A binder for the possible pilin of an unclassified Synechococcus faces two kinds of chemistry at one site: a helical stretch rich in aliphatic and aromatic side chains, and neighbouring loops that carry polar and charged groups. It has to cover the first while finding partners for the second. All structures and binding outcomes described here are computational estimates, and none has been measured.

The target sequence is: MGIVGILSSIALPNYFRQIQKTHQAEANATMAQMMATVAAFADEFGTQPKRWVDLNTMTTLMTNQGPAVIEDGDLTKAITLPGERYQLNRINSMNAEKYYVFEAIATNTAASDLNIIACIDLQTGASDQIIGRKDEAANINSLKCQGSSG

The starting design, a 92-residue minibinder with four helices, is: SEEEKYRQEQIDLLEKILSMSKKEALKATENFYKKQLKKLLKKAKKKSKKLKKKIKKEIEEQAKESIENIADEFDKGDFSFIKEVIEEQRNL

Predicted structure:
């Protein structure tokens, strides 16, 4: 039937969204790697990373401009990831010791619902990472790092 | 095949809009999806009202997604995402 072939052809206009989901998946993986790097830094040095360049001591952190440099600033200042599809920064206060909340936001405003939010509690080892979905951006209140596992 | 024809028509649209103004590109995109909807409803002329409604919903959603993404690329003056979509389509 021609309708089955027509419906297959209809799927193509969603291609923008499918590629945006691929970009989100790549940024999600980068977030997870960066979260592990924060934990590794704290374990190695007994201190908390504060700047993007600090993370280079464990694993080189790549931005769209190459390895992170001092000018990229502290973790609350957004960096642009390679490919320039996402920006990443810490969104909780730098005064919060051993507790980090990060967000990655799509540079394409049409994909603002496809954000990524993650947390890590270096005292307990708790971590959580959630992604936004169509018309439903990830909300910081949904993170589960500060509750007991029991 | 019918699927290959639609893919090529979409590639042709995206390549053309790269040389247009924002207003022209959004109009061309809107007209593309209006034409596709008309074509699909004509082929579904003797099919159920439920199927026709589904076709309309799918096309309207896809038009909205395309318009939003194209507008964003024009607003930021960076067409790398549109070019990535074109390249992905050609590699299928």
């Amino acid at each position: 039937m021609g309708i089955v072939g027509i419906l297959s052809s209809i799927a193509l206009p969603n291609y923008f969204r499918q590629i945006q989901k691929t970009h989100q998946a790549e940024a999600n993986a980068t977030m997870a790697q960066m979260m592990a790097t924060v934990a590794a830094f704290a374990d190695e040095f007994g201190t908390q990373p504060k700047r993007w360049v600090d993370l280079n001591t464990m694993t080189t952190l790549m931005t769209n401009q190459g390895p992170a440099v001092i000018e990229d600033g502290d973790l609350t200042k957004a960096i642009t990831l390679p490919g320039e599809r996402y920006q990443l920064n810490r969104i909780n206060s730098m005064n919060a010791e051993k507790y980090y909340v990060f967000e990655a936001i799509a540079t394409n405003t049409a994909a603002s619902d496809l954000n990524i939010i993650a947390c890590i509690d270096l005292q307990t080892g708790a971590s959580d990472q959630i992604i936004g979905r169509k018309d439903e951006a990830a909300n910081i209140n949904s993170l589960k790092c500060q509750g007991s596992s029991g | 095949s019918e699927e290959e024809k639609y893919r090529q028509e979409q590639i042709d649209l995206l390549e053309k809009i790269l040389s247009m103004s924002k207003k022209e590109a959004l109009k061309a995109t809107e007209n593309f999806y209006k034409k596709q909807l008309k074509k699909l409803l004509k082929k579904a002329k003797k099919k159920s009202k439920k199927l026709k409604k589904k076709i309309k919903k799918e096309i309207e959603e896809q038009a909205k997604e395309s318009i939003e993404n194209i507008a964003d690329e024009f607003d930021k003056g960076d067409f790398s995402f549109i070019k990535e979509v074109i390249e992905e389509q050609r590699n299928l």

At the outset, binder helices 3 and 4 supply most of the interface, gathering around target F16 and I19, with polar links to target Q20, H23, R85 and T109. Each mutant is made from the working design, the best so far, and compared with it.

The first mutant combines E2->D, where the glutamate grazes target S9, with Q89->D, where the helix 4 glutamine rests on target Y15. The pair is predicted to weaken binding and is dropped. D2 meets target G2 and I6, and D89 hydrogen-bonds to target Y15, but binder E61 loses its salt bridge to target K134. A charge against the aromatic ring may be costly, though neither mutation is tested alone.

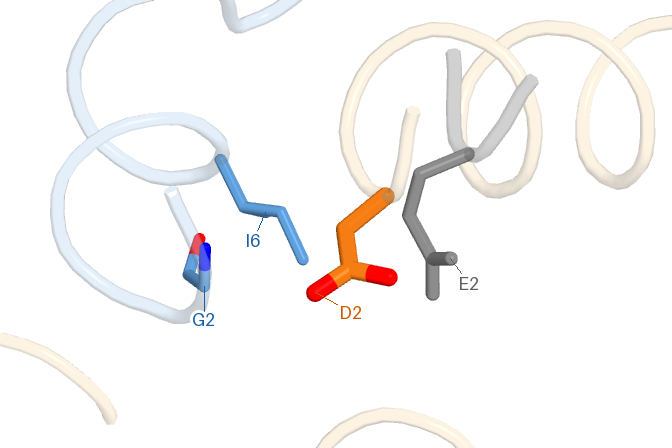
E2->D beside target G2 and I6, with the old side chain gray, the new one orange and target residues blue. Throughout, dashed lines are the polar contacts of just the one model drawn; the text follows the consensus of the predictions, so the two can differ.

In helix 2, L40->H replaces a leucine lying against target I10. Predicted affinity is about the same, and the leucine stays. The histidine touches target S9 and L12 instead, apparently an even exchange.

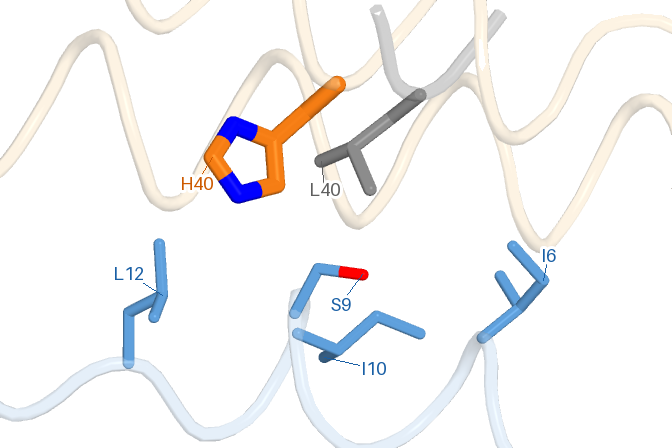
L40->H with target I6, S9, I10 and L12.

Q89->M changes only the glutamine on target Y15. It is predicted to strengthen binding, and this mutant becomes the working design. Methionine contacts both target L12 and Y15, and the binder shifts, bringing helix 1 against target I6, L7 and I10. A flexible nonpolar chain plausibly suits this hydrophobic patch, although the repositioning may also contribute.

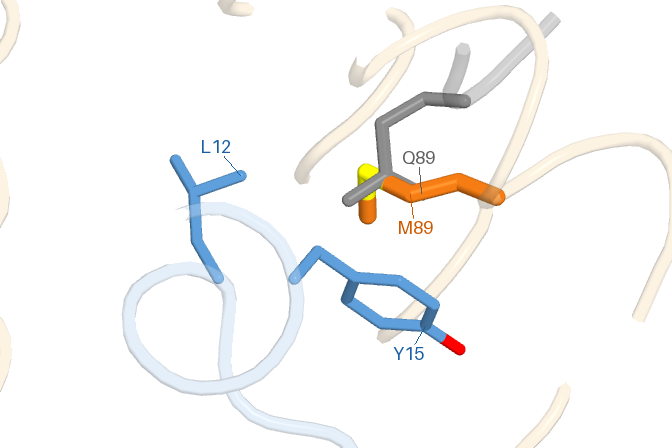
Q89->M with target L12 and Y15.

The next mutant pairs N69->F in helix 3 with F81->S in helix 4. The asparagine touches target F16 and hydrogen-bonds to Q20, while the phenylalanine spans target F16, I19, Q20, H23 and R85. Predicted affinity falls, so neither is kept. F69 retains its neighbours without the hydrogen bond, and S81 offers only a hydrogen bond to target R85. Lost nonpolar coverage at 81 and lost polar pairing at 69 are both plausible causes.

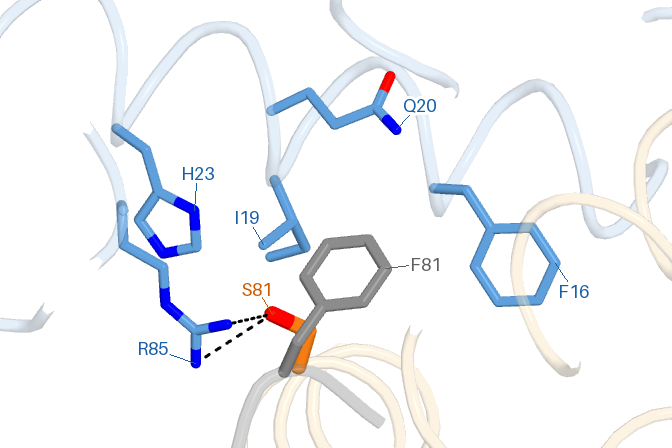
F81->S with target F16, I19, Q20, H23 and R85.

S66->A removes the hydroxyl from a helix 3 serine that only brushes target L12, P13 and F16. The predicted effect is neutral, and serine remains. Alanine is just as loosely engaged, suggesting that the hydroxyl contributes little.

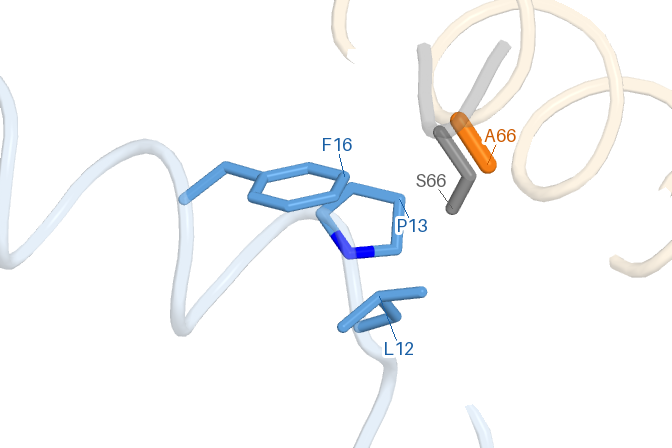
S66->A with target L12, P13 and F16.

Q62->E and V85->L come together. In helix 3, Q62 hydrogen-bonds to the backbone of target L7 and lies against A11 and P13; in helix 4, V85 touches target F16. The combination is predicted to diminish binding sharply and is discarded. The binder shifts, with E62 now against target N14 and L85 against target Y15, F16 and I19, while helix 1 gives up contacts with target I6, L7 and I10. The bulkier leucine or the placement of the glutamate may force a poorer fit.

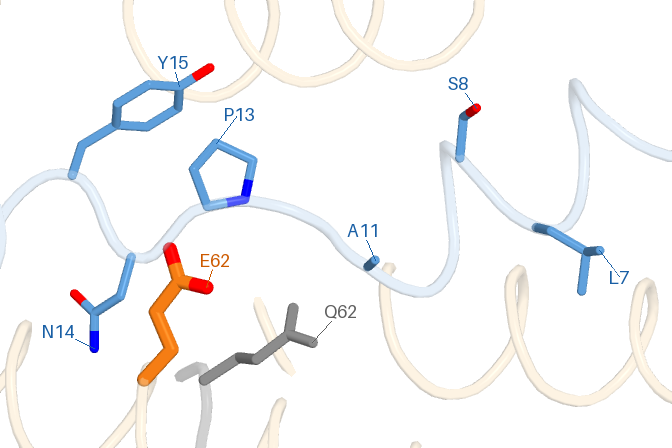
Q62->E with target L7, A11, P13 and N14.

Another mutant carries Q10->L and E84->L. Binder Q10, in helix 1, hydrogen-bonds to the backbone of target I10 and L12. Binder E84, in helix 4, touches target I19, hydrogen-bonds to H23 and forms a salt bridge with R85. These mutations are expected to hurt and are not retained. L10 touches target I10 and L12, and L84 still meets target I19, but the polar bonds vanish. Nonpolar contact probably cannot repay their loss, though each position's share is unknown.

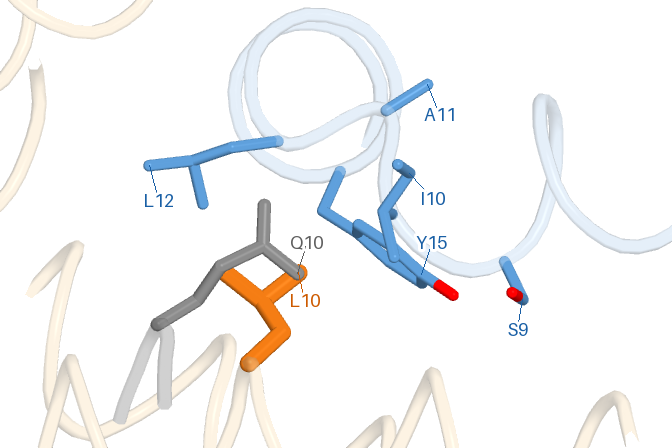
Q10->L with target I10, A11 and L12.

K76->Q neutralizes a helix 3 lysine that hydrogen-bonds to the backbone of target E84 and sits near the positive target R85. Predicted binding hardly moves, leaving the working design as it is. Glutamine hydrogen-bonds to target R85, so relief of repulsion may be offset by losing the backbone bond.

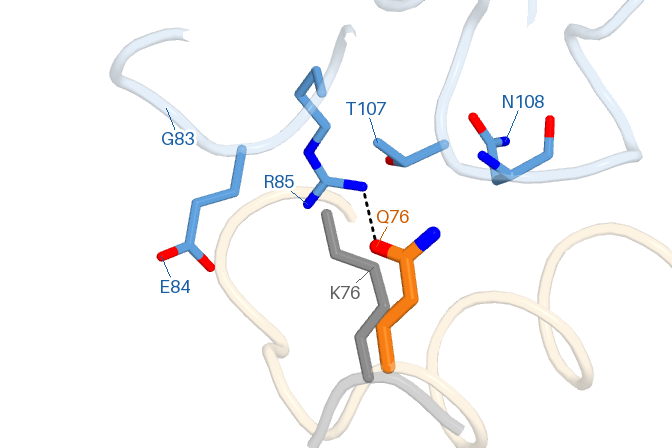
K76->Q with target E84, R85, T107 and N108.

Q62->D and S66->T both alter helix 3, where the glutamine engages target L7, A11 and P13 and the serine skims target L12, P13 and F16. Together they are predicted to boost binding, and both enter the working design. D62 keeps only the contact with target P13, whereas T66 settles against target F16. Threonine's added methyl may fill space that serine and alanine leave open, and the shorter aspartate may fit more easily, but the credit cannot be divided.

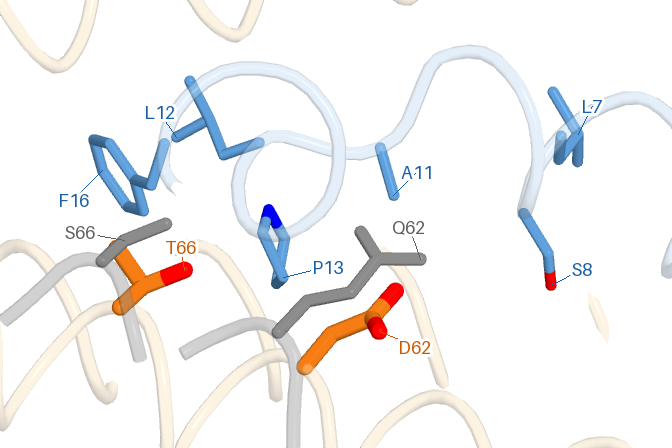
Q62->D and S66->T with target L7, A11, L12, P13 and F16.

F81->Y adds a hydroxyl to the ring nestled among target F16, I19, Q20 and H23. Predicted affinity falls steeply, and phenylalanine stays. Tyrosine keeps those neighbours, reaches target R85 and N108, and hydrogen-bonds to the target backbone, while binder K76 loses its bond to target T107. The contacts do not explain so large a drop; one possibility is the cost of stripping water from a hydroxyl in a tight space.

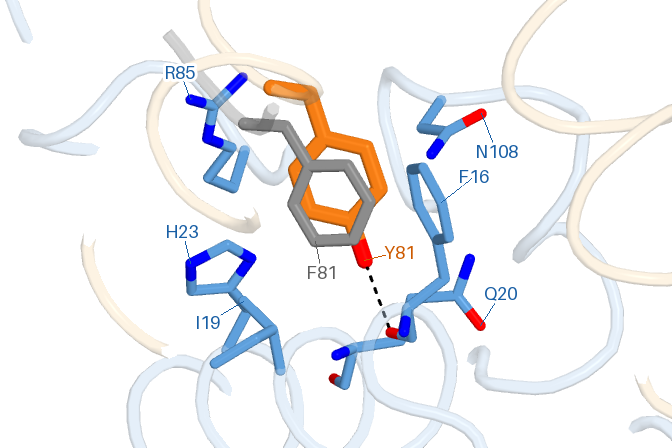
F81->Y with target F16, I19, Q20, H23, R85 and N108.

E58->Q removes a charge from a helix 3 position that now has no stable target contact. It is expected neither to help nor to hurt, and is set aside. The glutamine likewise finds no lasting partner, which probably explains the indifference.

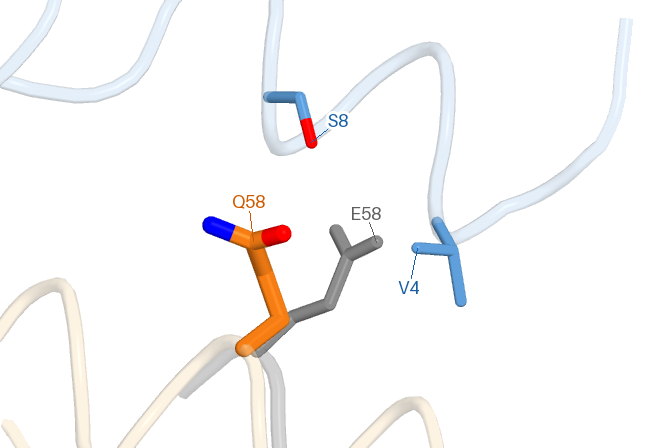
E58->Q with target V4 and S8.

In helix 2, Q36->R replaces a glutamine that makes no consistent contact with the target. Predicted affinity holds level, so Q36 remains. Arginine just reaches target I6, presumably too lightly to matter.

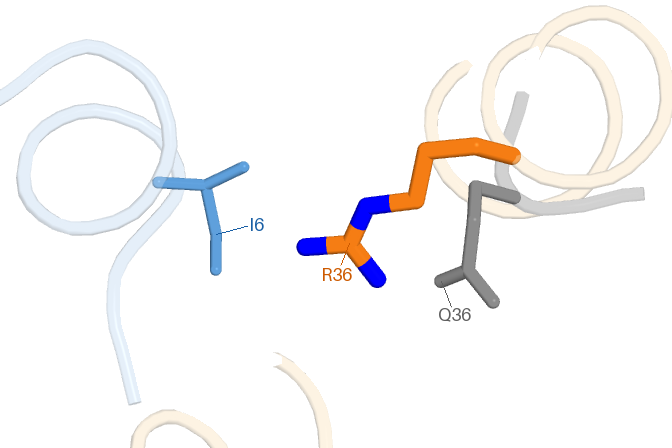
Q36->R with target I6.

K46->H, at a loop residue without a regular target partner, accompanies F81->L, at the ring contacting target F16, I19, Q20 and H23. The predicted effect is negligible, and neither is adopted. H46 stays unengaged, while L81 holds target F16, I19 and Q20, and binder I82 and V85 gain contacts with target F16 and Y15, respectively. Alongside the serine and tyrosine mutants, this suggests that position 81 needs nonpolar bulk more than aromaticity.

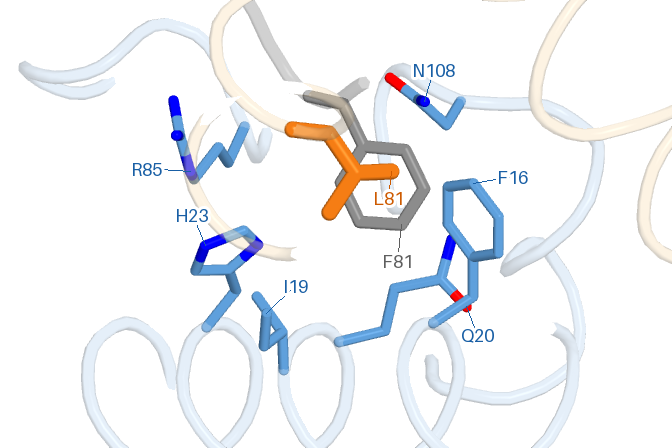
F81->L with target F16, I19, Q20 and H23.

E88->L exchanges a helix 4 glutamate that leans on target I19. Binding is predicted to be much the same, and glutamate is kept. Leucine spreads across target Y15, Q18 and I19, but binder F81 loses touch with target H23, so gain and loss may cancel.

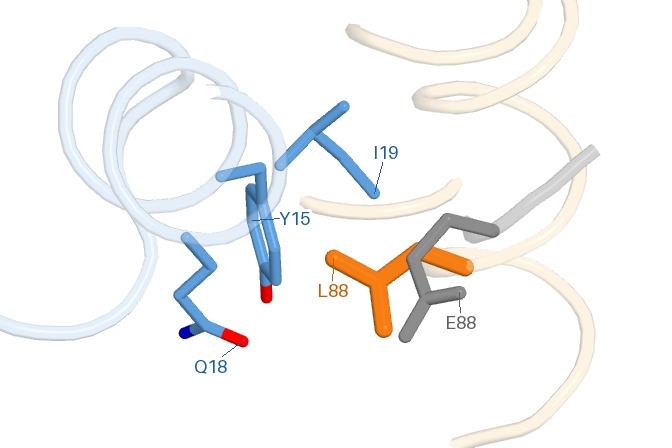
E88->L with target Y15, Q18 and I19.

S21->N alters a loop serine away from the interface. Predicted affinity is essentially unchanged, and the mutation is left behind. Asparagine also appears to lie beyond the target's reach.

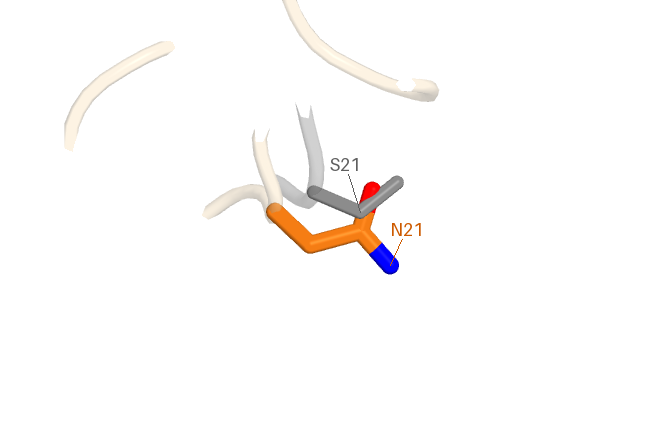
S21->N, with no target residue near enough to be drawn.

K76->R substitutes the lysine near target R85, which now hydrogen-bonds to target T107. No appreciable change in binding is predicted, and lysine stays. Arginine remains beside the same positive charge and lacks the hydrogen bond, suggesting that this bond matters little by itself.

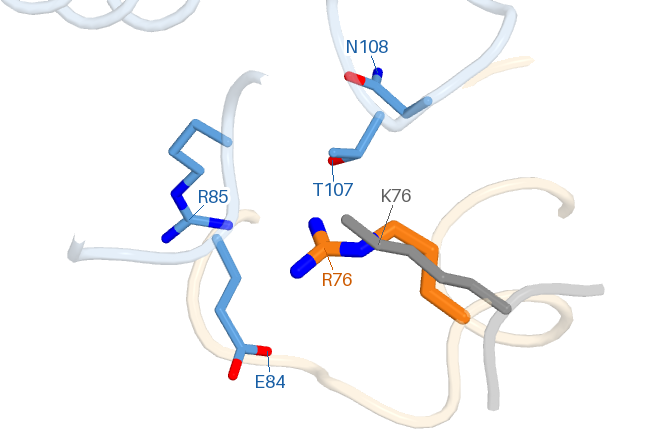
K76->R with target E84, R85, T107 and N108.

D78->K reverses a loop charge near the negative target E84, and M89->L replaces the methionine spanning target L12 and Y15. The predicted effect is strongly negative, and both are rejected. K78 forms a salt bridge with target E84, but L89 reaches only target Y15. Binder E65 also loses its salt bridge to target K134, and binder D72 its hydrogen bonds to target T109. Leucine's shorter reach, a disturbance of the loop contacts, or both may outweigh the new charge pair.

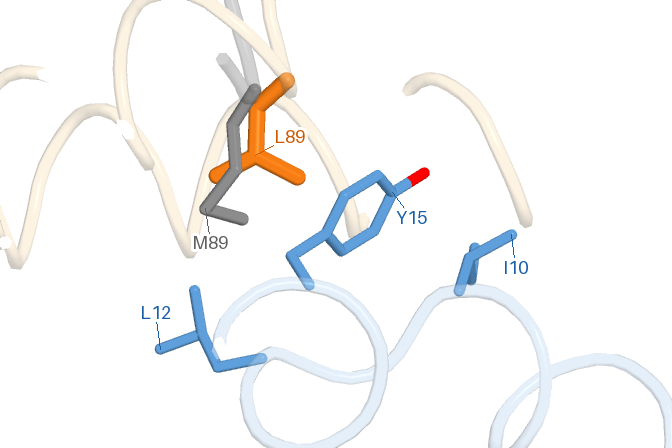
M89->L with target I10, L12 and Y15.

R7->E changes a helix 1 arginine hydrogen-bonded to target Y15, and L40->P changes the helix 2 leucine now resting on target L7. The mutant is predicted to weaken binding greatly and is not carried forward. E7 still bonds to target Y15 and P40 touches target I10, but binder D72 loses its bonds to the backbone of target T109 and A110. Because histidine is tolerated at 40, helix distortion by proline is a reasonable suspect, though the charge reversal may contribute.

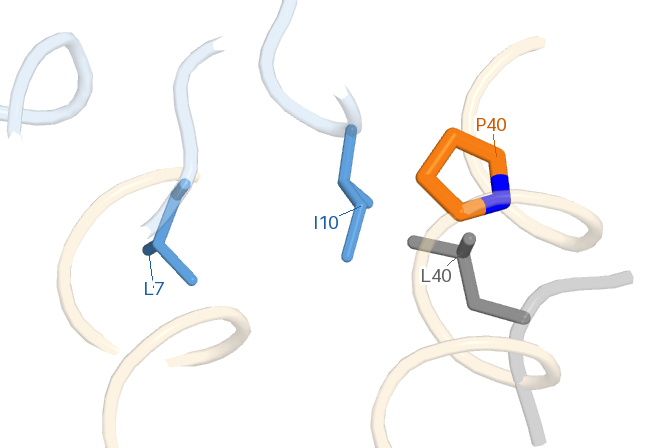
L40->P with target L7 and I10.

The best design overall carries Q62->D, S66->T and Q89->M. It is predicted to bind far better than the starting design, and its interface is modelled with confidence.

Its sequence is: SEEEKYRQEQIDLLEKILSMSKKEALKATENFYKKQLKKLLKKAKKKSKKLKKKIKKEIEEDAKETIENIADEFDKGDFSFIKEVIEEMRNL

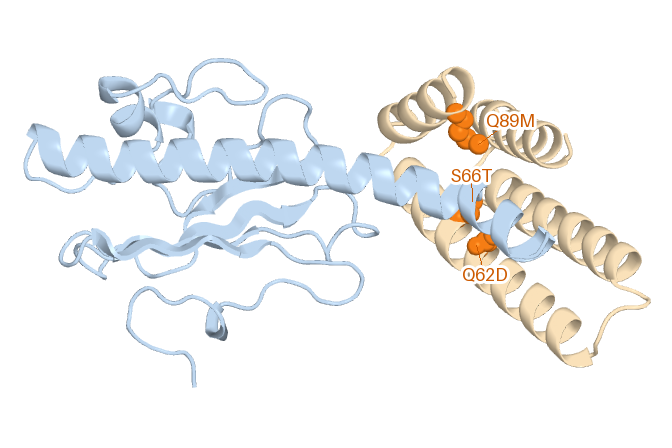
The final complex, with the target pale blue, the binder pale orange and the side chains from Q62->D, S66->T and Q89->M as orange spheres.

The predictions favor a binder that covers target L12, Y15, F16 and I19 with well-fitted nonpolar groups. On the binder, this means phenylalanine at 81, with leucine apparently acceptable, and a long, flexible methionine at 89 to span target L12 and Y15. Binder V85 adds to this core, and D62 and T66 are favored as a pair against target P13 and F16. Around the core, the favored design keeps polar partners: binder Q10 for the target backbone, N69 for target Q20, binder E84 for target H23 and R85, and D72 for the target loop at T109. Binder positions 21, 36, 46, 58, 76 and 88 appear to tolerate the substitutions tried, without predicted gain.

The clearest thing to avoid is tyrosine at 81. With less certainty, because the mutations come in pairs, the predictions also disfavor serine at 81, aspartate or leucine at 89, glutamate at 62 alongside leucine at 85, proline within helix 2, and hydrophobic replacements for the hydrogen-bonding residues at 10, 69 and 84. An added contact or salt bridge is not enough to raise predicted affinity here, so each is best weighed against what the rest of the interface gives up.